The target is the small ribosomal subunit protein bS6 from Chloroflexota.

Target sequence: MREYELVFMIRPEVTDDELPGVVDRVKQIVADCGGTIARLTSWGRRKLAYPIANALEATYMLAHLQLEPSTALKLEANLRLADDVLRHLLVRSEGWGQVTAIPSSGEESKESSHGQSE

Starting binder, the first incumbent: SREEMTEKMVNYAEEGRRKGKSFEQAIKEFYKRFKKENPKLSEENIEIALKFFKAFAKFIYEQ

Modelled complex:
């Protein structure tokens, strides 16, 4: 099992009422590949940098998941077949936690003292 | 956070593409900005961040 970031774009025709069903379908696709979603975050509807399949916007979702590397191609193939998913990006996130957890001069240093420091 | 950093990288790549920047220009500008905003990061961690930005930017640019 390795950690992955999955970004996927959902068609704008999917309404807010329909979105949970689409998300559940993606969760099932991941589960069918033996994967586990550790966290799922919506970035909401966003304008695309350019049109995709005549869509000018999409709902962006970010998932942190664990998956055997040997099944990653199967997951990507199944996501390409999902009618409501315009595009996806699956990236192995090894080392990503170290970079995003290290305090920066801007944002992370203020929040890294969340625990008992104050 | 991880989610916030991923979103920022995607936003940066989208803005660059919308403004007509090349993929290579976007990479160079990300490196300069990220290093300036994170002066305490080791070069190794900066290279990890670049690896992820390249993946996100390729995703945005190759559509």

Every structure and every effect on binding described here is a computational prediction; no experimental measurement stands behind any of it.

Step 1 puts tyrosine in place of Phe52, on the binder's third helix. Phe52 rests against Val91, Arg92, Ser93 and Trp96 of the target. The swap is predicted to stabilize the complex, and it is carried forward. Tyr52 hydrogen-bonds to target Glu5 and still packs on Val91 and Trp96, while the binder shifts and its Arg2 trades a salt bridge with target Glu3 for a hydrogen bond to the backbone of Glu94. Probably the added hydroxyl matters: it offers Glu5 a polar partner without giving up the ring.

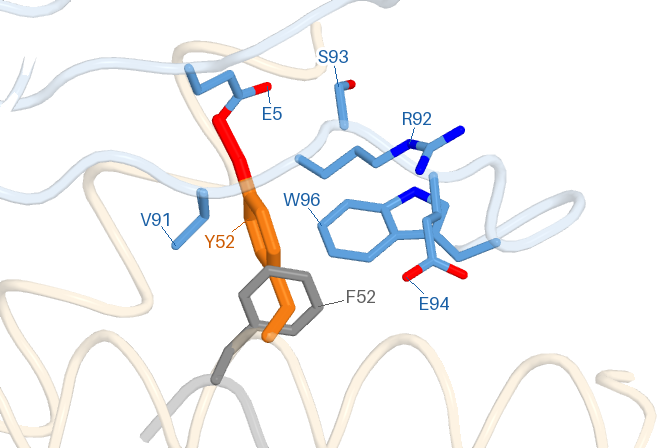
Tyrosine in place of Phe52, with the old side chain in gray, the new one in orange, and target residues including Glu5, Val91 and Trp96 in blue. Here and below, any dashes link polar atoms that lie close in one sampled model; only those that persist from model to model count as bonds in the text.

Step 2 makes three swaps in the new incumbent: lysine in place of Thr6, tyrosine in place of Ile48 and leucine in place of Ala55. Thr6, on the first helix, hydrogen-bonds to target Glu5 and packs on Trp43 and Leu62. Ile48, on the third helix, covers target Gly95 and Trp96, and Ala55 makes only light contact with Leu89 and Val91. Together the swaps are expected to hurt binding badly, so the incumbent stays. The model finds no placement it trusts for this variant, so contacts cannot explain the result.

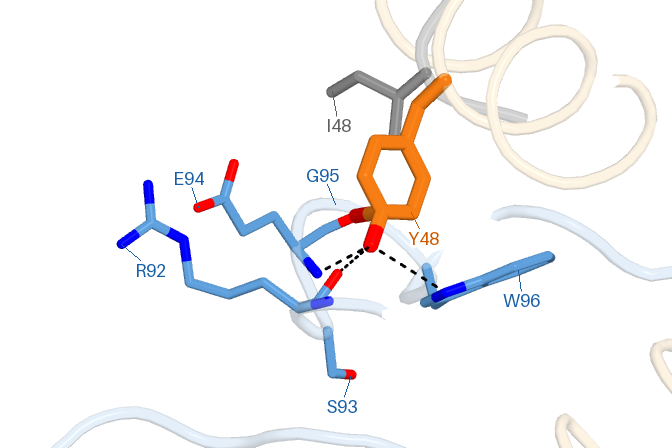
Tyrosine in place of Ile48, near target Gly95 and Trp96.

Step 3 tries two of those swaps without the third: lysine in place of Thr6 and tyrosine in place of Ile48, with Ala55 kept. The predicted effect is negative again, though less severe, and the incumbent stands. The difference suggests that Leu55 adds harm of its own. Lys6 forms a salt bridge with target Glu5 and packs on Trp43 and Trp96, and Tyr48 keeps Gly95 and Trp96. However, the binder's Arg2 loses its own salt bridge with Glu5 and its packing on Trp96. Two positive side chains may be competing for one acidic residue.

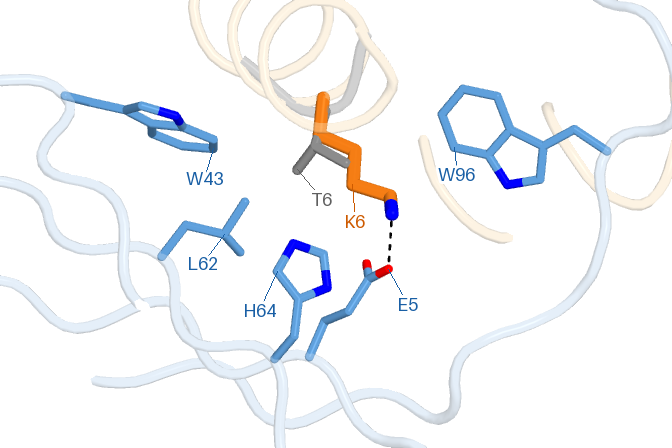
Lysine in place of Thr6, with target Glu5, Trp43, Leu62 and Trp96 among the residues drawn.

Step 4 combines alanine in place of Arg2, isoleucine in place of Arg17 and tryptophan in place of Tyr52. Arg2 pairs with target Glu5, hydrogen-bonds to the backbone of Glu94 and packs on Trp96; Arg17 packs on Ala49 and Tyr50; Tyr52 hydrogen-bonds to Glu5 and packs on Val91 and Trp96. By the model this variant is much less likely to bind, and it is dropped. Ala2 reaches only target Thr100, and Ile17 keeps its old neighbors. Trp52 spreads over Glu5, Val91, Arg92, Ser93 and Trp96 but makes no hydrogen bond. The binder shifts, and several first-helix residues leave target Ile102. A likely factor is that Glu5 loses both its charged and its hydrogen-bonding partner, though the three swaps cannot be separated.

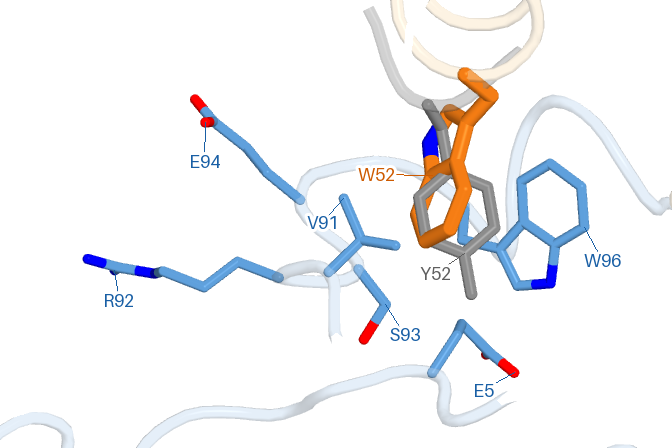
Tryptophan in place of Tyr52, near target Glu5, Val91, Arg92 and Trp96.

Step 5 returns to the same incumbent with asparagine in place of Arg2 and lysine in place of Thr6. The old residues both engage target Glu5, Arg2 through charge and Thr6 through a hydrogen bond. This pair is predicted to strengthen binding, and it becomes the incumbent. Asn2 now hydrogen-bonds to target Trp96 and packs on it, while Lys6 forms a salt bridge with Glu5 and lies against Trp43 and Trp96. The simplest reading is a handover: Lys6 supplies the positive charge Glu5 needs, with no second one beside it. Neither swap is tested alone.

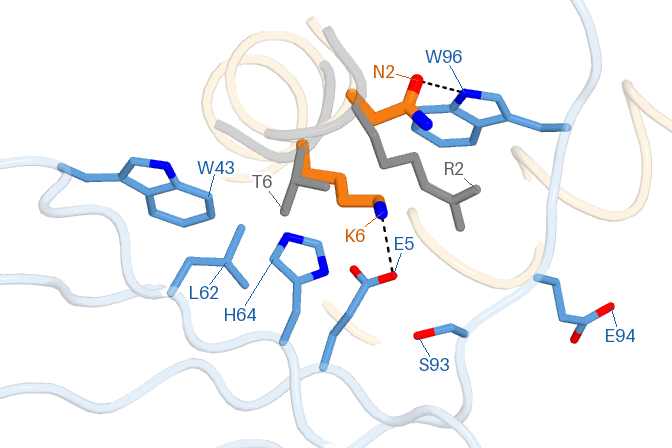
Lysine in place of Thr6 and asparagine in place of Arg2, with target Glu5, Trp43 and Trp96 among the residues drawn.

Step 6 brings threonine in place of Lys6, histidine in place of Glu14 and phenylalanine in place of Tyr52. Lys6 holds Glu5 by charge. Glu14, on the first helix, forms a salt bridge with target Arg46, hydrogen-bonds to Tyr60 and packs on Ala49. Tyr52 hydrogen-bonds to Glu5 and to the backbone of Glu94. The set is predicted to destabilize the complex strongly, and the incumbent holds. Thr6 touches only target Leu62, His14 reaches the backbone of Lys47, and Phe52 goes back to packing on Val91, Arg92, Ser93 and Trp96. With the binder shifted, Asn2 also exchanges its hydrogen bond with Trp96 for one with Thr100. Glu5 is left without its polar partners, which probably contributes.

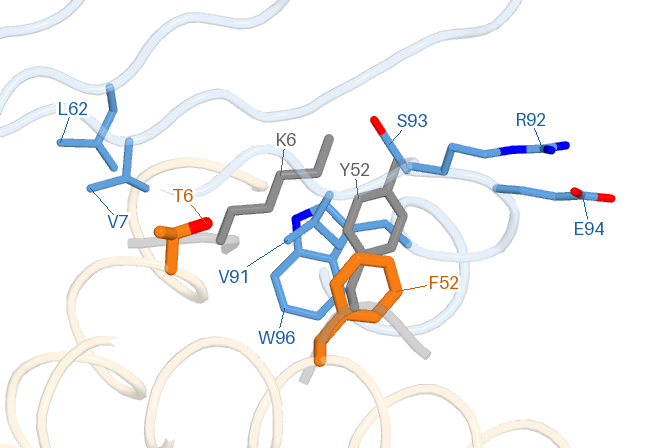
Phenylalanine in place of Tyr52 and threonine in place of Lys6, near target Leu62, Val91 and Trp96.

Step 7 neutralizes two acids, with glutamine in place of Glu7 and glutamine in place of Glu15. Glu7 packs on target Trp43 and forms a salt bridge with Arg46; Glu15 rests on Ser105. The model expects this to hurt, and the swaps are set aside. Gln7 keeps Trp43 but loses Arg46, while Gln15 stays on Ser105. An uncharged side chain cannot form the salt bridge with Arg46, which may account for the loss.

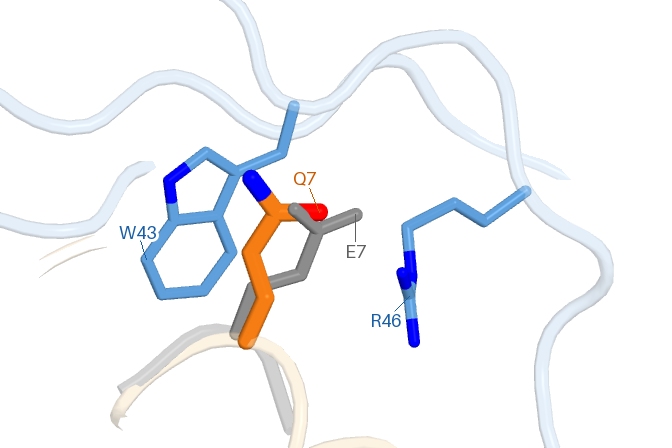
Glutamine in place of Glu7, with target Trp43 and Arg46.

Step 8 is a single swap, asparagine in place of Glu14, the residue that pairs with target Arg46 and hydrogen-bonds to Tyr60. It is predicted to weaken binding, and the incumbent remains. Asn14 hydrogen-bonds to the backbone of target Lys47 and Ala49 instead, and packs on Ala49. Those new bonds do not seem to repay the lost charge pairing with Arg46.

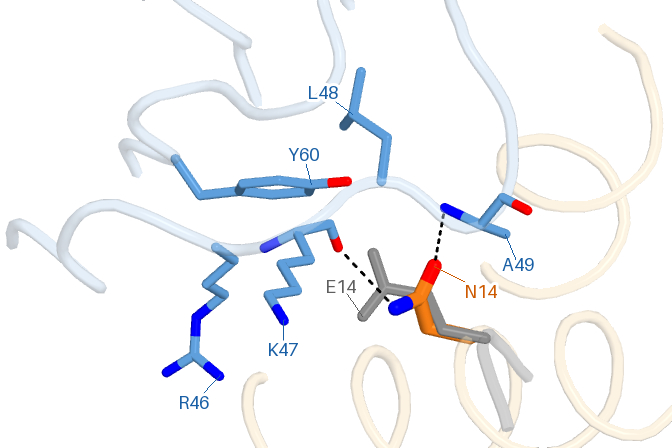
Asparagine in place of Glu14, near target Arg46, Lys47, Ala49 and Tyr60.

Step 9 changes three places: aspartate in place of Phe34, leucine in place of Asn38 and glutamine in place of Phe59. Phe34, on the second helix, packs on target Val99, Ile102 and Pro103. Asn38, in the loop that follows, hydrogen-bonds to Thr100 and to the backbone of Thr100 and Ala101. Phe59, on the third helix, packs on Met9, Arg87, His88 and Leu89, and its backbone hydrogen-bonds to Arg87. Here the predicted effect is strongly negative, and nothing is kept. Asp34 and Leu38 hold no lasting contact with the target, and Gln59 moves to Leu89 and Leu90 as the binder shifts. A charged side chain is a poor match for a nonpolar patch such as Val99, Ile102 and Pro103, though the other two swaps may matter just as much.

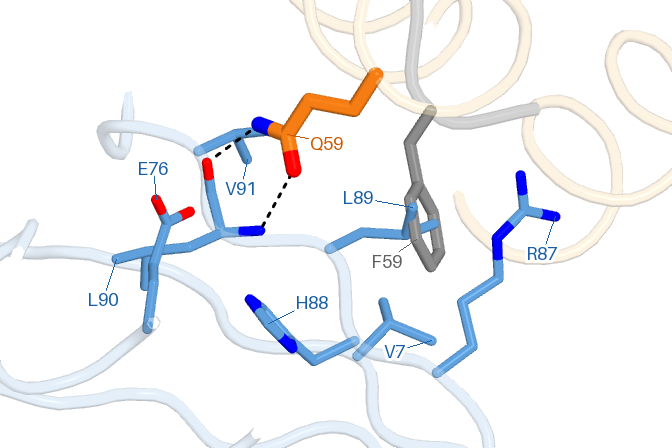
Glutamine in place of Phe59, near target Arg87, His88, Leu89 and Leu90.

Step 10 places aspartate for Glu3, alanine for Glu7 and leucine for Arg17, all on the first helix. Glu3 forms a salt bridge with target Arg39, hydrogen-bonds to His64 and packs on Leu62; Glu7 pairs with Arg46; Arg17 packs on Ala49 and Tyr50 and hydrogen-bonds to Tyr50. The complex is more likely to form, by the model, and the variant becomes the incumbent. Asp3 keeps Arg39, Leu62 and His64 and adds a hydrogen bond to Thr41, while its backbone bonds to Trp43. Ala7 retains only Trp43, and Leu17 still packs on Ala49 and Tyr50. The extra polar contacts of Asp3 may drive the gain. They evidently come with a tolerable loss at position 7, where Glu14 still pairs with Arg46.

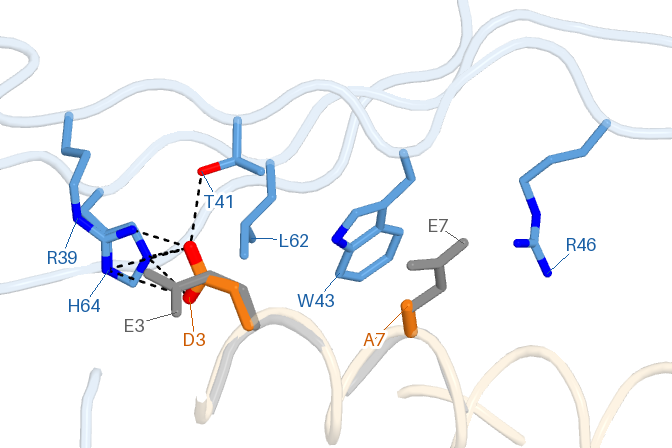
Aspartate in place of Glu3 and alanine in place of Glu7, with target Arg39, Thr41, Trp43, Arg46 and His64 among the residues drawn.

Step 11 sets glutamine in place of Asp3 and tyrosine in place of Glu15. Asp3 holds target Arg39, Thr41 and His64, and Glu15 sits on Ser105. Binding is predicted to weaken greatly, so the incumbent is unchanged. Gln3 keeps only Thr41 and Leu62, and Tyr15 adds Gly106 to Ser105. Losing the negative charge opposite Arg39 is the likeliest cause, with a share for Tyr15 not excluded.

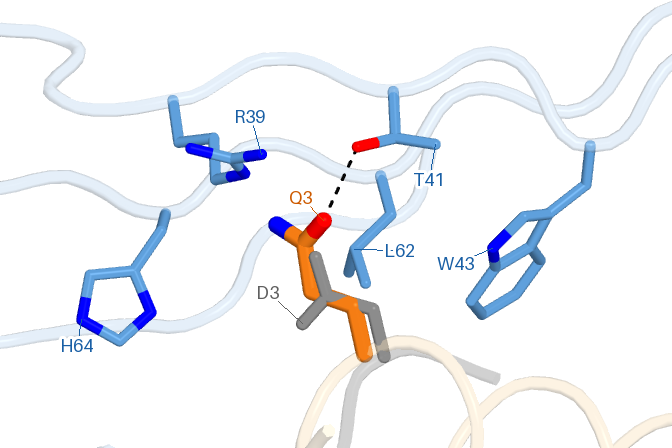
Glutamine in place of Asp3, near target Arg39, Thr41, Trp43, Leu62 and His64.

Step 12 tests tyrosine in place of Glu37, glycine in place of Ala55 and glutamine in place of Phe56. Glu37, at the second helix, packs on target Pro103; Ala55 lightly meets Leu89 and Val91; Phe56, on the third helix, packs on Leu89. The trio is expected to hurt severely, and it goes no further. Tyr37 actually gains company, packing on Ala101, Ile102 and Pro103, with its backbone hydrogen-bonded to Thr100. Gly55 and Gln56 make only slight contact, and Met5 leaves Trp96. Replacing an aromatic ring with a polar side chain beside Leu89 is one plausible cost.

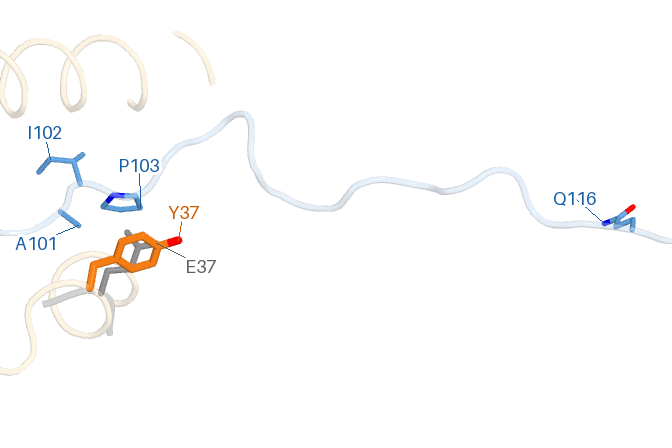
Tyrosine in place of Glu37, near target Ala101, Ile102 and Pro103.

Step 13 introduces tyrosine in place of Asn11, serine in place of Tyr12 and phenylalanine in place of Lys21. Asn11 hydrogen-bonds to target Arg46, Tyr12 packs on Pro103 and Ser104, and Lys21 grazes Glu111. This variant is less likely to bind, by the model, and the incumbent survives. Tyr11 packs on Arg46, but Ser12 and Phe21 find no stable target contact, and the shifted binder loses Ile102 from Lys8 and Met9. Serine is probably too small to replace the aromatic packing on Pro103.

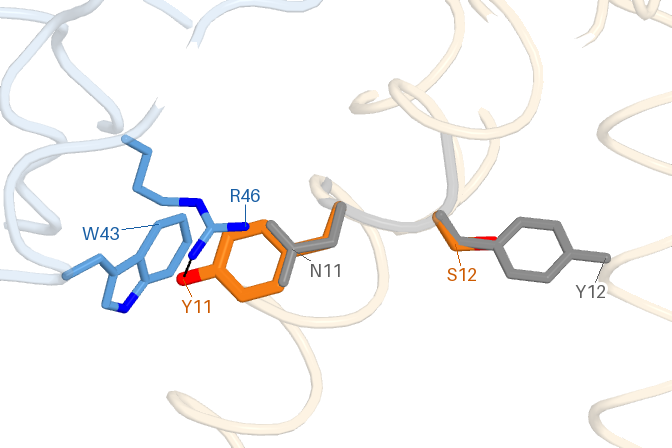
Tyrosine in place of Asn11 and serine in place of Tyr12, the old binder laid onto the new pose, with target Trp43 and Arg46.

Step 14 pairs aspartate in place of Asn11 with arginine in place of Glu14. Both old residues address target Arg46, Asn11 by a hydrogen bond and Glu14 by a salt bridge; Glu14 also hydrogen-bonds to Tyr60. The predicted effect is positive, and the double swap becomes the incumbent. Asp11 now forms the salt bridge with Arg46. Arg14 packs on Arg46 despite the like charge and hydrogen-bonds to the backbone of Lys47. It seems that Arg46 needs an acidic partner, but not necessarily at position 14.

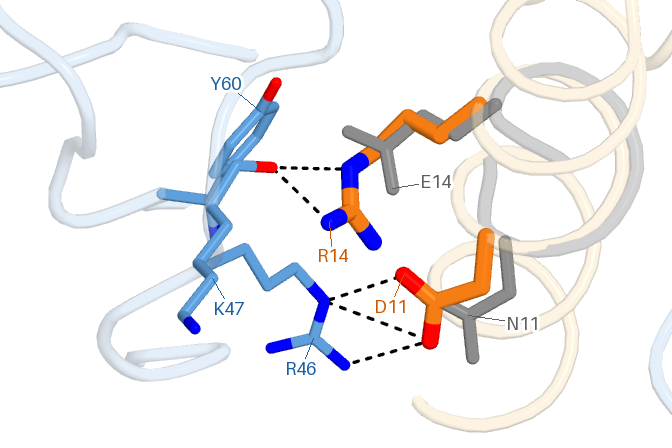
Arginine in place of Glu14 and aspartate in place of Asn11, with target Arg46, Lys47 and Tyr60.

Step 15 has leucine in place of Val10 and tyrosine in place of Ile48. Val10 packs on target Trp43 and Tyr60, and Ile48 on Glu94, Gly95 and Trp96. A large destabilization is predicted, and the incumbent stays put. Leu10 keeps both neighbors, whereas Tyr48 keeps only Glu94, and Asn2 loses Trp96 altogether. The weaker hold on Trp96 may explain part of this.

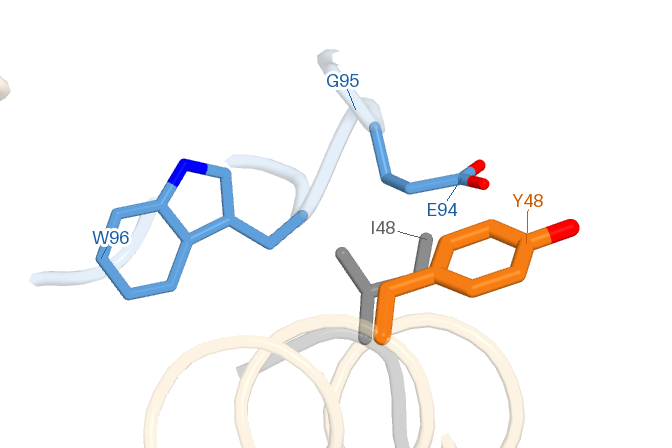
Tyrosine in place of Ile48, with target Glu94, Gly95 and Trp96.

Step 16 substitutes valine for Tyr52 and lysine for Phe56. Tyr52 hydrogen-bonds to target Glu5 and to the backbone of Glu94 and packs on Trp96; Phe56 packs on Leu89. The pair is predicted to weaken binding greatly, and it is rejected. The model has no trustworthy placement for it, so the contacts leave the cause open.

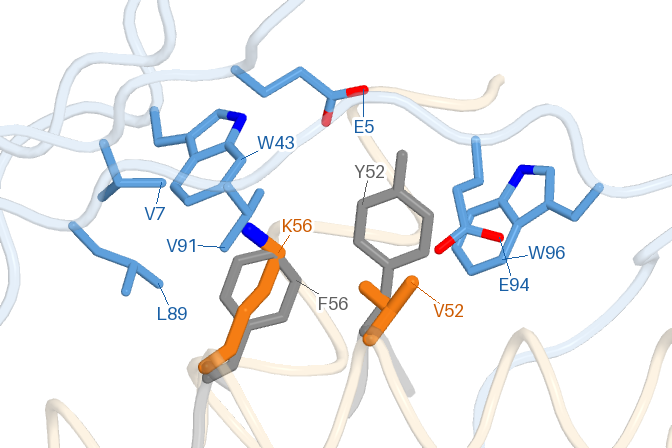
Valine in place of Tyr52 and lysine in place of Phe56, the variant laid onto the earlier design's pose, with target Glu5, Leu89, Glu94 and Trp96 among the residues drawn.

Step 17 is tyrosine in place of Ile48 alone, where isoleucine packs on target Glu94, Gly95 and Trp96. The swap is expected to hurt, and the incumbent is retained. Tyr48 still meets Glu94 and Gly95 but not Trp96. Since an earlier Tyr48 variant kept Trp96 and also fared worse, that contact cannot be the whole story; a bulkier, more polar side chain may simply suit this spot less well. The loss is smaller than when Leu10 came along, which suggests that Leu10 adds harm.

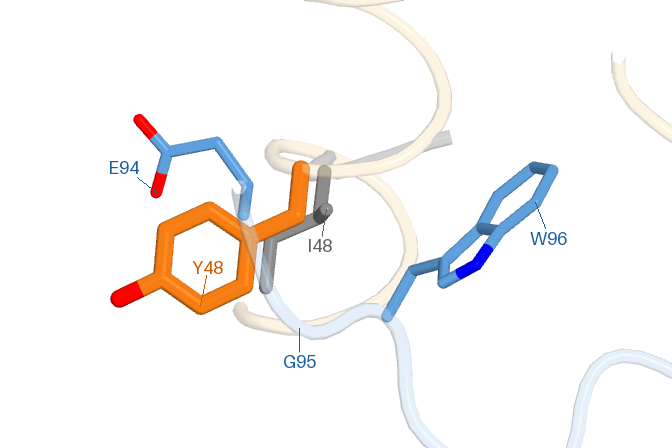
Tyrosine in place of Ile48, alone, with target Glu94, Gly95 and Trp96.

The best design overall is therefore the one from step 14, predicted to bind far better than the starting design.

Final binder: SNDEMKAKMVDYAREGLRKGKSFEQAIKEFYKRFKKENPKLSEENIEIALKYFKAFAKFIYEQ

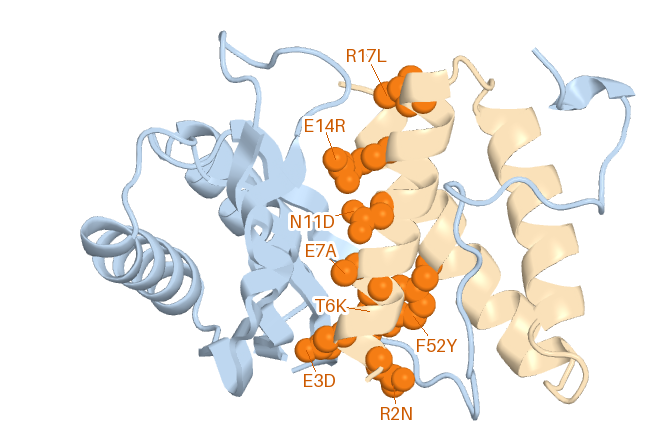
The whole final complex, target in pale blue and binder in pale orange, with the side chains that differ from the start as orange spheres.

What this target wants, as far as the predictions go, is matched charge around a nonpolar core. For target Glu5 they favor Lys6 together with Tyr52. Tyrosine's advantage over phenylalanine at 52 is shown by a single swap, while lysine helps only in company with Asn2. For Arg39 they favor a short acid at position 3, and for Arg46 an acid at position 11 or 14; asparagine alone at 14 costs binding. Position 7 is less settled, since alanine there is part of a gain and glutamine part of a loss.

Around Trp96, isoleucine at 48 is preferred to tyrosine, and Asn2 fits well. Aromatic side chains at 12, 34, 56 and 59 cover the nonpolar stretches near Pro103 and Leu89, and Asn38 holds the backbone between them and the Trp96 loop; every variant that replaces any of these fares worse, though always alongside other swaps. The predictions advise against neutralizing the acids that face Arg39 and Arg46 without a substitute, crowding Glu5 with two positive charges, and enlarging Ala55 to leucine or Val10 to leucine.